A phenylalanine on one helix of CowN, a protein that sustains nitrogen fixation, lay at the heart of this binding site, ringed by hydrophobic side chains from a nanobody. Everything said here about structures and binding comes from computational predictions, not from measurements.

The CowN target: MSTPPSPCCAAQPDRYVSFKGIDCDGNARRLMDILLRLRSEDPDEQTLLKLFKERRAATTGVRCDDLLLLASFVNPVRELFERHHDQEALDLLEQLEEQCF

The starting nanobody: EVQLLESGGGEVQPGGSLRLSCAASGFTISDSVVSWYRQAPGKQREWVSIIDDFGTTLYAESVKGRFTISRDNAKNTLYLQMSSLRAEDTAVYYCARAAPYYDGGTRRGRNLYWGQGTLVTVKP

A model of the two together, with the target as the first chain:
């Protein structure tokens, strides 16, 4: 019987195997931590941050996965970091898009 | 098979309104993160609005306050109500589904399923 793929990402074995042991779950958690520490006076940014805070706190299996949550909302998240000029977060998001999503 | 069919585009004067529809088959809109994108002539495709499976809505800065995303779960249809339209809103509008990847087979990044698009032209 084949073993299940790595738990870090939603079932993309050939893509994740070819990347030298990339810690997709760890990188997603790191980006999520950056995201959730951000403060904004913009109501729309507050809505996005609140969405992520609430869904990360949810205990359903589908909603507890930082990687899936970031992938689902990647475009609003990218815009947020662009408006805040956070190049480290943008670089990490780009790595996640290339390697994990 | 997943299909997304946009409709409702057309020509409109500045300040006008249009409602776009996206009839979905092959998946359930209410269980998905679904979105509108647009592509203006000579520009890259850009996101417009997203609605998630809990009903949370998000909008690109350029359309906030003017566009409203919604869905009708009984008809499995996504909507984009556009108002206060401007010349820069002229684009082909696409609905899209972002799917988490659970397939045991080959994957090519995020599975983003697109419709054919519907053209919105706002007269200058």
């Amino acid at each position: 019987m084949s073993t299940p793929p790595s738990p870090c990402c939603a079932a993309q074995p050939d893509r994740y195997v070819s990347f030298k042991g990339i810690d997709c779950d760890g990188n997603a958690r790191r980006l999520m931590d950056i995201l959730l520490r951000l403060r904004s006076e913009d109501p729309d940014e507050q809505t996005l941050l609140k969405l992520f805070k609430e869904r990360r706190a949810a205990t359903t299996g589908v909603r507890c996965d930082d990687l899936l949550l970031l992938a689902s909302f990647v475009n609003p998240v990218r815009e947020l970091f662009e408006r805040h000029h956070d190049q480290e977060a943008l670089d990490l998001l780009e790595q996640l898009e290339e390697q994990c999503f | 098979e997943v299909q997304l069919l946009e409709s409702g585009g057309g020509e409109v004067q500045p300040g006008g309104s249009l409602r776009l529809s996206c009839a979905a088959s092959g998946f359930t809109i209410s269980d998905s993160v679904v979105s509108w994108y647009r592509q203006a002539p000579g520009k890259q495709r850009e996101w417009v609005s997203i609605i998630d499976d809990f009903g949370t809505t998000l909008y690109a800065e350029s359309v906030k306050g003017r566009f409203t995303i919604s869905r009708d779960n009984a008809k499995n249809t996504l909507y984009l109500q556009m108002s206060s339209l401007r010349a820069e809103d002229t684009a082909v509008y696409y609905c899209a589904r972002a799917a988490p990847y659970y397939d045991g087979g080959t994957r090519r990044g995020r599975n983003l399923y697109w419709g054919q698009g519907t053209l919105v032209t706002v007269k200058p």

Residues are numbered sequentially along each chain, not by an antibody scheme. At the start, the target's Phe73 met the binder's Val33 in CDR1 and Ile50 and Leu58 in CDR2. Nearby, the binder's Asp52 and Asp53 formed salt bridges with target Arg55, while CDR3 reached the target's last residue, Phe101. Each step made one mutation in the running best, initially this starting nanobody.

## Step 1: Asn111Phe

The binder's Asn111, in CDR3, had no steady contact with CowN and was changed to phenylalanine. Predicted affinity stayed about the same. Although the pose shifted, the ring found no lasting partner either, and the mutation was not kept.

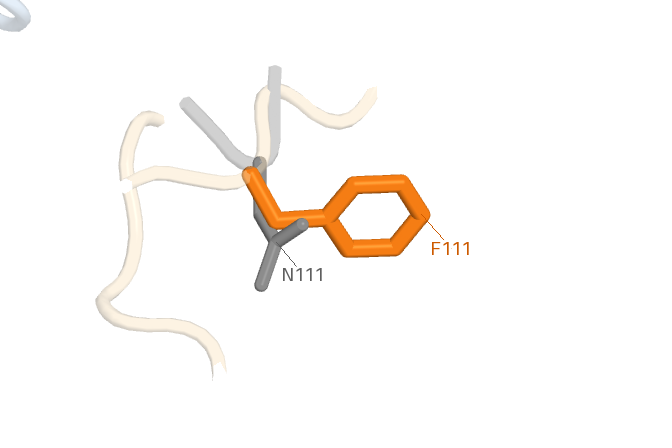
Asn111Phe, with the old side chain in gray overlaid on the new pose and the new one in orange; target residues, blue in these close-ups, are too distant to appear. Each close-up shows one of several predicted models, with close polar atoms joined by dashes; the text counts only contacts that most of the models share.

## Step 2: Asp103Tyr

Tyrosine replaced Asp103, another CDR3 residue without a stable target contact. Predicted binding was essentially unchanged, so the starting design remained the running best. The nanobody moved, but the tyrosine did not engage CowN.

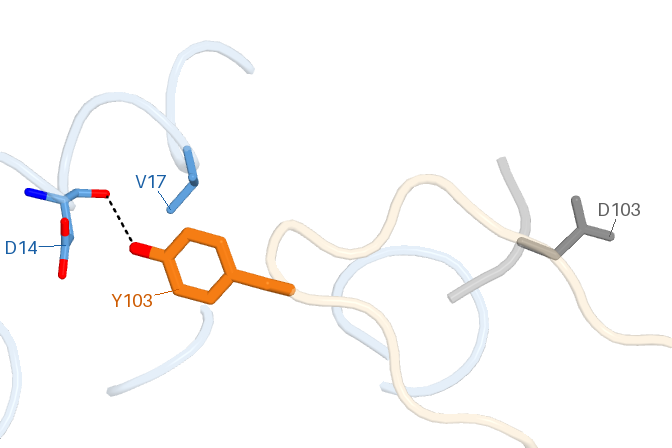
Asp103Tyr near target Asp14 and Val17, with the old binder overlaid on the new pose.

## Step 3: Phe54Gln

In CDR2, Phe54 rested against the target's Arg55 and was mutated to glutamine. The variant was predicted to bind more tightly and became the running best. Gln54 lay against the same arginine in a shifted pose. A flexible, polar side chain may suit this charged spot better, but no new contact explained the result.

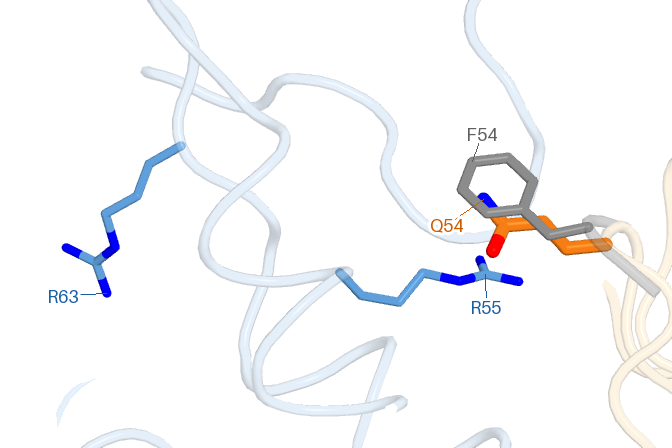
Phe54Gln beside target Arg55 and Arg63.

## Step 4: Asn111Phe

With Gln54 in place, the still unengaged Asn111 was again changed to phenylalanine. There was no clear predicted gain or loss, and asparagine stayed. Phe111 made no steady contact. Elsewhere, the binder's Arg107 met target Leu68, and its Lys64 was no longer near the like-charged target Arg83, without evident benefit.

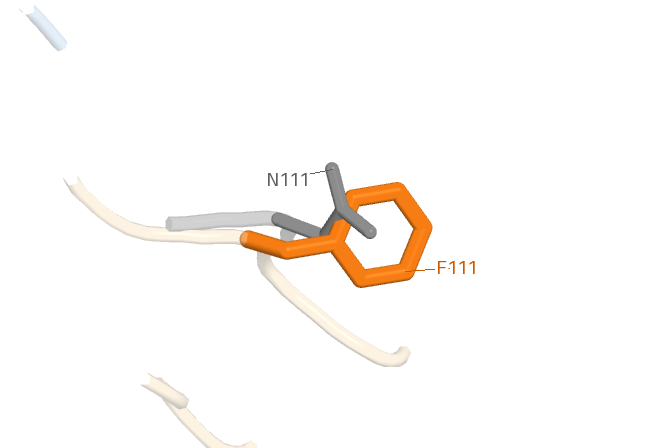
Asn111Phe, with no target residue near enough to draw.

## Step 5: Leu58Val

Leu58 in CDR2, which touched the target's Leu48, Phe73 and Pro76, was shortened to valine. Predicted affinity fell, and leucine was retained. Val58 reached only Pro76. Both side chains are hydrophobic, so the likely difference was length: leucine could span a nonpolar patch that valine could not.

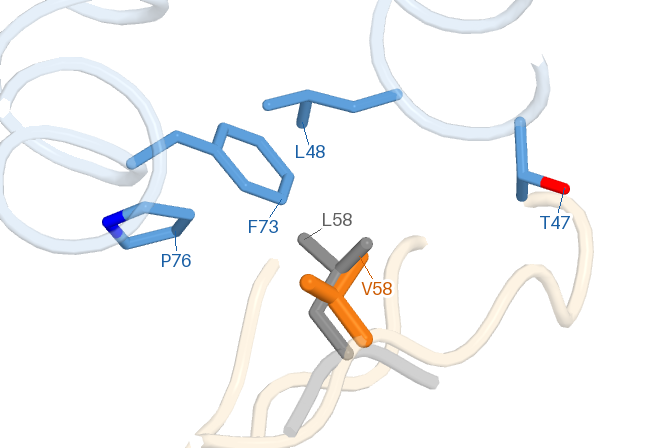
Leu58Val among target Thr47, Leu48, Phe73 and Pro76.

## Step 6: Thr106Val

Thr106 in CDR3 lay against the target's Tyr16, and mutation to valine exchanged its hydroxyl for a methyl group. This variant was predicted to bind more weakly and was dropped. In an altered pose, Val106 only grazed target Arg15. Because the two side chains have similar shapes, threonine's polarity may have helped to position the loop.

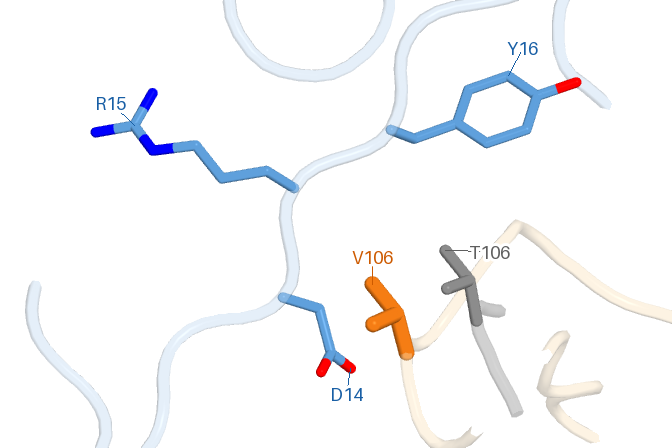
Thr106Val near target Asp14, Arg15 and Tyr16.

## Step 7: Gly109Val

Valine replaced Gly109, a CDR3 residue that only brushed the target's Cys100. Predicted affinity rose, and the mutation joined Phe54Gln in the running best.

The pose adjusted, with Val109 nestling against target Leu67, Leu68 and Ala71 and forming a backbone-to-backbone hydrogen bond with Cys100. The binder's Thr106 also met target Cys24 and its Arg107 gained a salt bridge to Asp25, although its Arg110 left Ala71. Valine probably covered a hydrophobic patch that glycine could not, and its more restricted backbone may have steadied the loop.

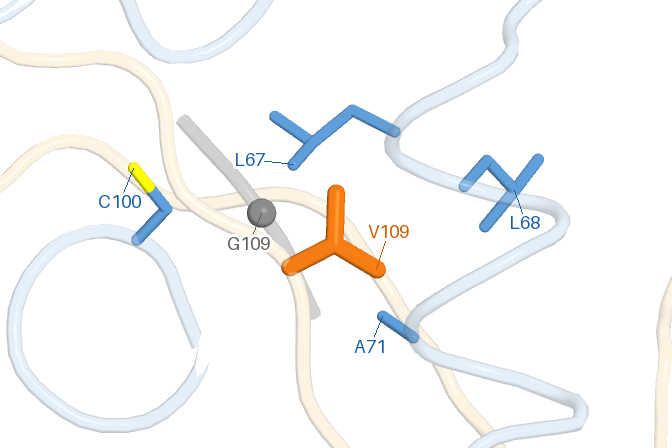
Gly109Val with target Leu67, Leu68, Ala71 and Cys100.

## Step 8: Arg107Tyr

Arg107 in CDR3, now salt-bridged to the target's Asp25 and Asp65, was changed to tyrosine. A large predicted loss followed, so arginine stayed. Tyr107 lay against target Pro5 in a shifted pose, and the binder's neighboring Thr106 and Arg108 lost contacts too. A neutral ring cannot form salt bridges, which probably left the loop without an anchor.

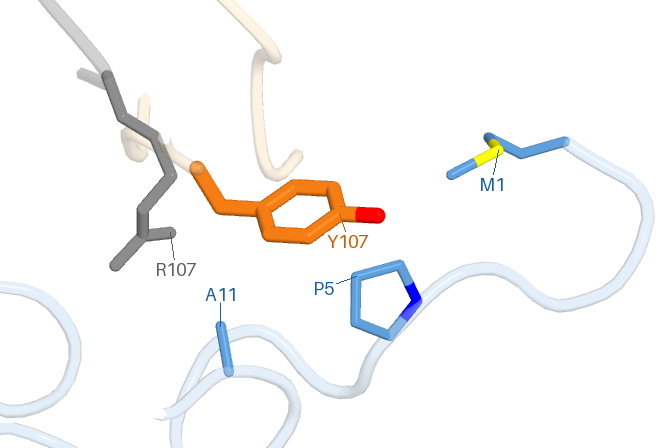
Arg107Tyr with target Met1, Pro5 and Ala11, the old binder overlaid on the new pose.

## Step 9: Val109Trp

Tryptophan took the place of Val109, which touched target Leu67, Leu68 and Ala71 and bonded to the backbone of Cys100. The variant was predicted to bind far more weakly and was set aside. The nanobody shifted, Trp109 met target Arg15 instead, and the binder's Arg107 lost its bridge to Asp25. The double ring was probably too bulky for the space valine had occupied.

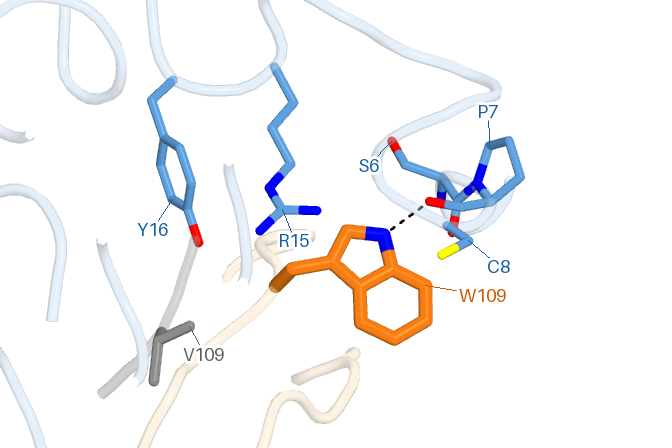
Val109Trp with target Ser6, Pro7, Cys8, Arg15 and Tyr16, the old binder overlaid on the new pose.

## Step 10: Val109Pro

The same valine, with its hydrophobic contacts and backbone bond, was next changed to proline. Predicted affinity fell sharply, and valine was kept. The pose moved, leaving Pro109 with only a glancing contact to target Phe101. Proline lacks a backbone NH and constrains the chain, and either feature could have prevented pairing with the target's Cys100.

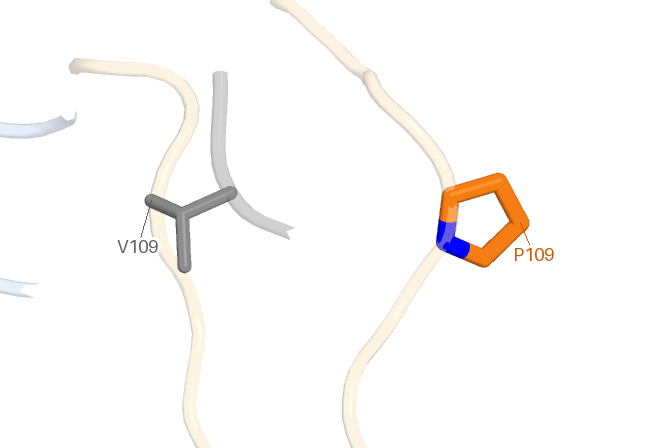
Val109Pro, with the old binder overlaid on the new pose and no target residue close enough to show.

## Step 11: Leu58Arg

Leu58 in CDR2, then resting on target Leu48 and Phe73, was mutated to arginine. The predicted loss was large, and the running best stood. The variant could not be placed reliably on CowN, so its contacts could not be read. A plausible cause was the cost of burying a charge against a nonpolar surface.

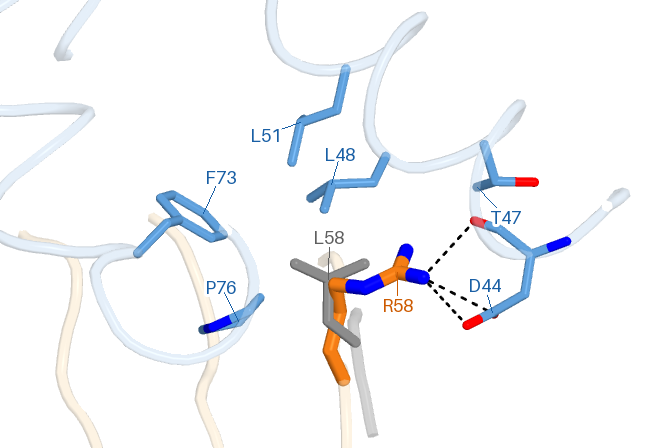
Leu58Arg with target residues including Leu48, Leu51, Phe73 and Pro76.

## Step 12: Thr56Tyr

Thr56 in CDR2 touched the target's Leu51 and was enlarged to tyrosine. Predicted affinity held roughly level, and threonine remained. Tyr56 touched the same leucine, suggesting that there was room for a ring but little to gain from it.

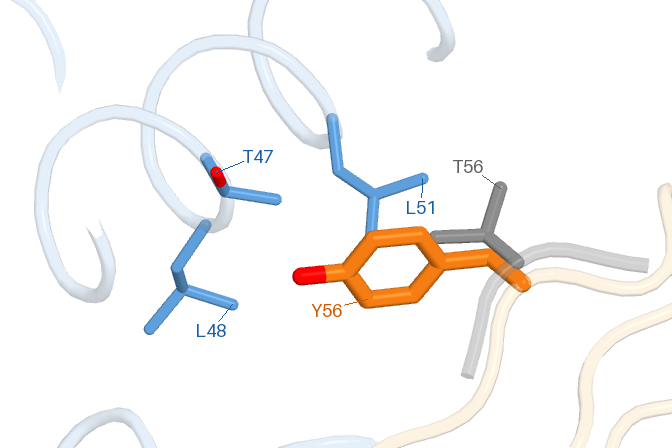
Thr56Tyr beside target Thr47, Leu48 and Leu51.

## Step 13: Arg107Lys

Lysine replaced the binder's Arg107, the partner of target Asp25 and Asp65. The variant was predicted to bind about as tightly and was not adopted. Lys107 kept only the bridge to Asp65, and the adjacent binder residues gave up some contacts. Set beside the tyrosine result, this suggested that positive charge mattered more here than arginine's particular shape.

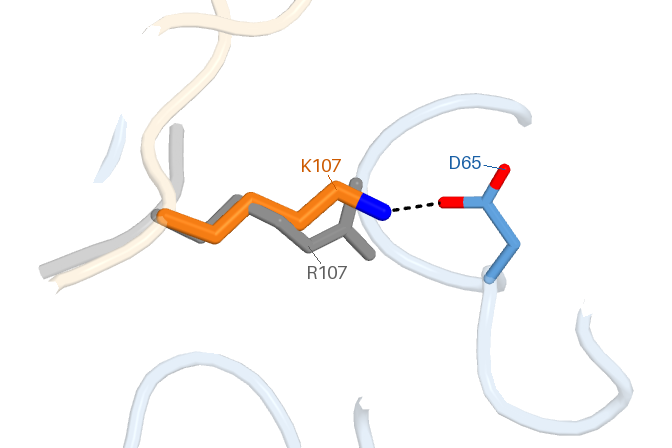
Arg107Lys with target Asp65, the old binder overlaid on the new pose.

## Step 14: Val33His

In CDR1, Val33 lay against target Ser72 and Phe73 and was changed to histidine. Little changed in predicted affinity, so valine stayed. His33 touched target Leu68 and hydrogen-bonded to Ser72 but left Phe73, while the binder's framework Trp47 lost its hold on Glu79. The new and lost interactions may have cancelled out.

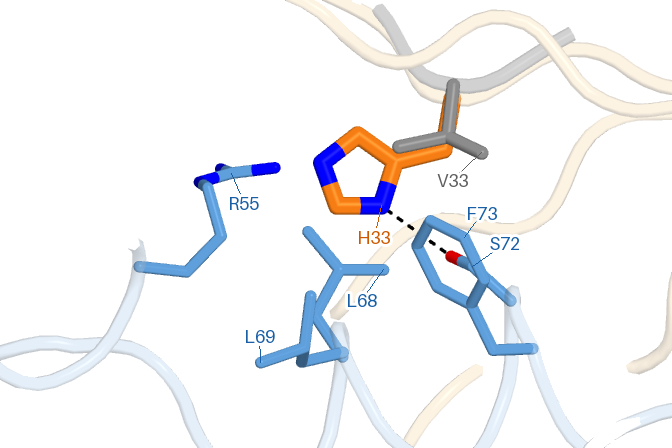
Val33His among target Arg55, Leu68, Leu69, Ser72 and Phe73.

## Step 15: Ile29Leu

Ile29, a CDR1 residue with no lasting target contact, was exchanged for its isomer leucine. The result was a predicted gain, and this variant became the running best. Leu29 made no steady contact either, although the binder's Thr106 gained a hydrogen bond to the backbone of target Ile22. An indirect effect on loop arrangement was possible, but the mutated residue's contacts offered no explanation.

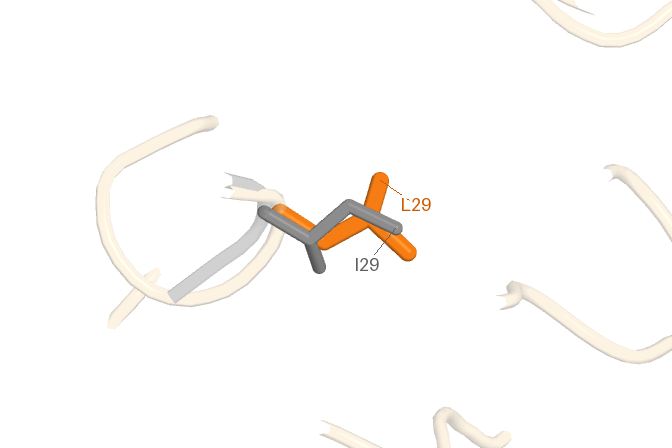
Ile29Leu, with no target residue within drawing distance.

## Step 16: Arg108Leu

Arg108 in CDR3 leaned on the target's Cys100 and hydrogen-bonded to the backbone of its Phe101. With leucine in its place, the nanobody was predicted to bind more weakly, and the mutation was dropped. Leu108 only skimmed Cys100 in a shifted pose, and the binder's Tyr101 and Thr106 lost their hydrogen bonds to the target backbone. Leucine's side chain cannot donate a hydrogen bond, which probably loosened this network.

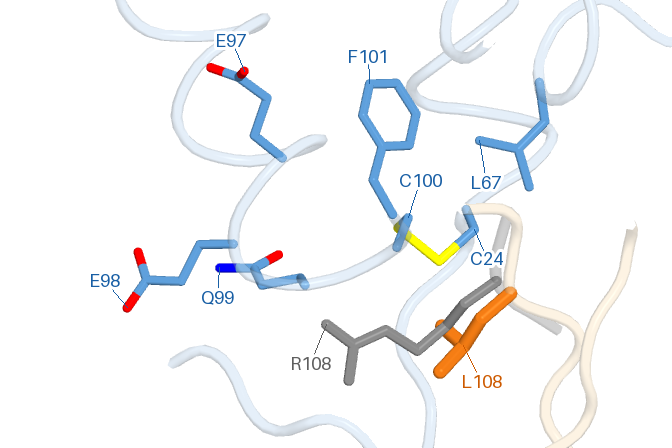
Arg108Leu with target Cys24, Leu67 and Glu97 through Phe101.

## Step 17: Arg108Gly

Mutation to glycine removed the Arg108 side chain that had met target Cys100 and Phe101. Predicted affinity fell steeply, and arginine was retained. The pose changed, Gly108 scarcely reached target Leu67 and Cys100, and the binder's Tyr101 and Thr106 again lost their hydrogen bonds. Less bulk and a more flexible backbone may explain why glycine fared worse than leucine.

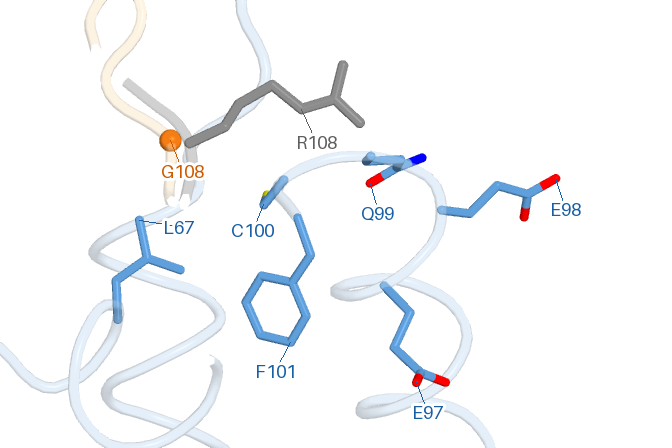
Arg108Gly with target Leu67 and Glu97 through Phe101.

## Step 18: Thr56Ile

The binder's Thr56, still against target Leu51, was changed to isoleucine. This brought a predicted loss and was not carried forward. Ile56 touched Leu51 just as threonine and tyrosine had, so the contacts did not account for the difference.

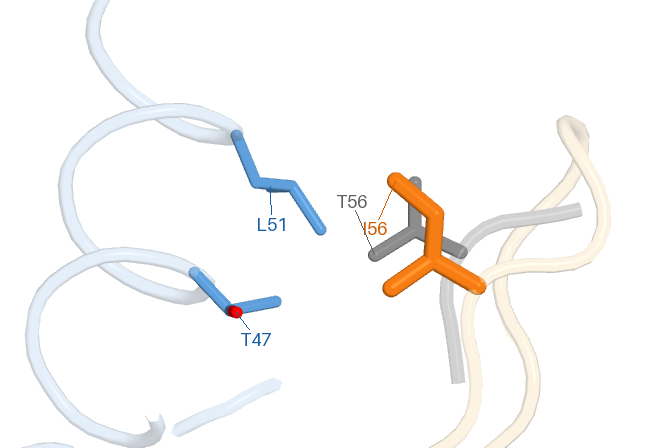
Thr56Ile beside target Thr47 and Leu51.

## Step 19: Arg107Tyr

With Leu29 now present, tyrosine again replaced Arg107, which still bridged to target Asp25 and Asp65. The variant was predicted to bind much more weakly and was discarded. This time Tyr107 settled against target Leu67, the pose shifted, and the binder's Tyr101 and Thr106 lost their bonds to the target backbone. Hydrophobic contact apparently could not make up for the missing charge.

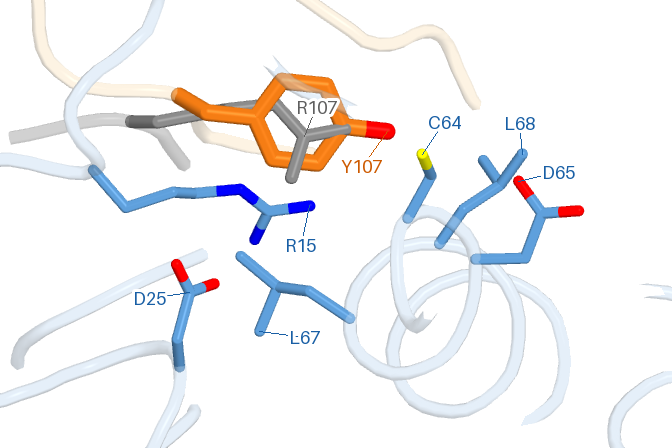
Arg107Tyr with target residues including Asp25, Asp65, Leu67 and Leu68.

## The final design

The overall best was the design from step 15, carrying Ile29Leu, Phe54Gln and Gly109Val. It was predicted to bind far more tightly than the starting nanobody, and its interface was modelled with moderate confidence.

The final nanobody: EVQLLESGGGEVQPGGSLRLSCAASGFTLSDSVVSWYRQAPGKQREWVSIIDDQGTTLYAESVKGRFTISRDNAKNTLYLQMSSLRAEDTAVYYCARAAPYYDGGTRRVRNLYWGQGTLVTVKP

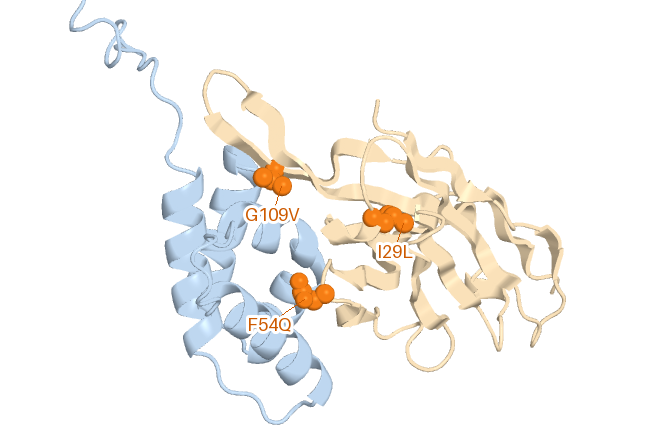
The final complex, with CowN in pale blue, the nanobody in pale orange and the side chains of Leu29, Gln54 and Val109 as orange spheres.

## What CowN wants from a binder

The predictions favored a CDR3 that combined charge, hydrogen bonding and a snug hydrophobic fit. Binder position 107 needed a positive side chain, arginine or lysine, facing target Asp65. Position 108 did best with arginine, which bonded to the backbone of the target's terminal Phe101. Position 109 suited a compact valine that covered target Leu67, Leu68 and Ala71 while its backbone paired with Cys100.

Around the target's Phe73 and Pro76, the predictions favored leucine at binder position 58, alongside Val33 and Ile50. The binder's Asp52 and Asp53 paired with target Arg55, and its framework Tyr37, Trp47 and Lys64 engaged Asn75, Glu79 and Asp44, respectively, though no step tested these pairings. Leu29, Gln54 and Thr56 also suited the binder, for reasons the contacts left unclear.

The predictions argued against tyrosine at binder position 107, leucine or glycine at 108, tryptophan or proline at 109, and a shorter or positively charged residue at 58. They also disfavored replacing Thr56 or Thr106 with a branched hydrophobic residue, while aromatic rings at positions 103 and 111, which made no steady target contact, brought no predicted gain.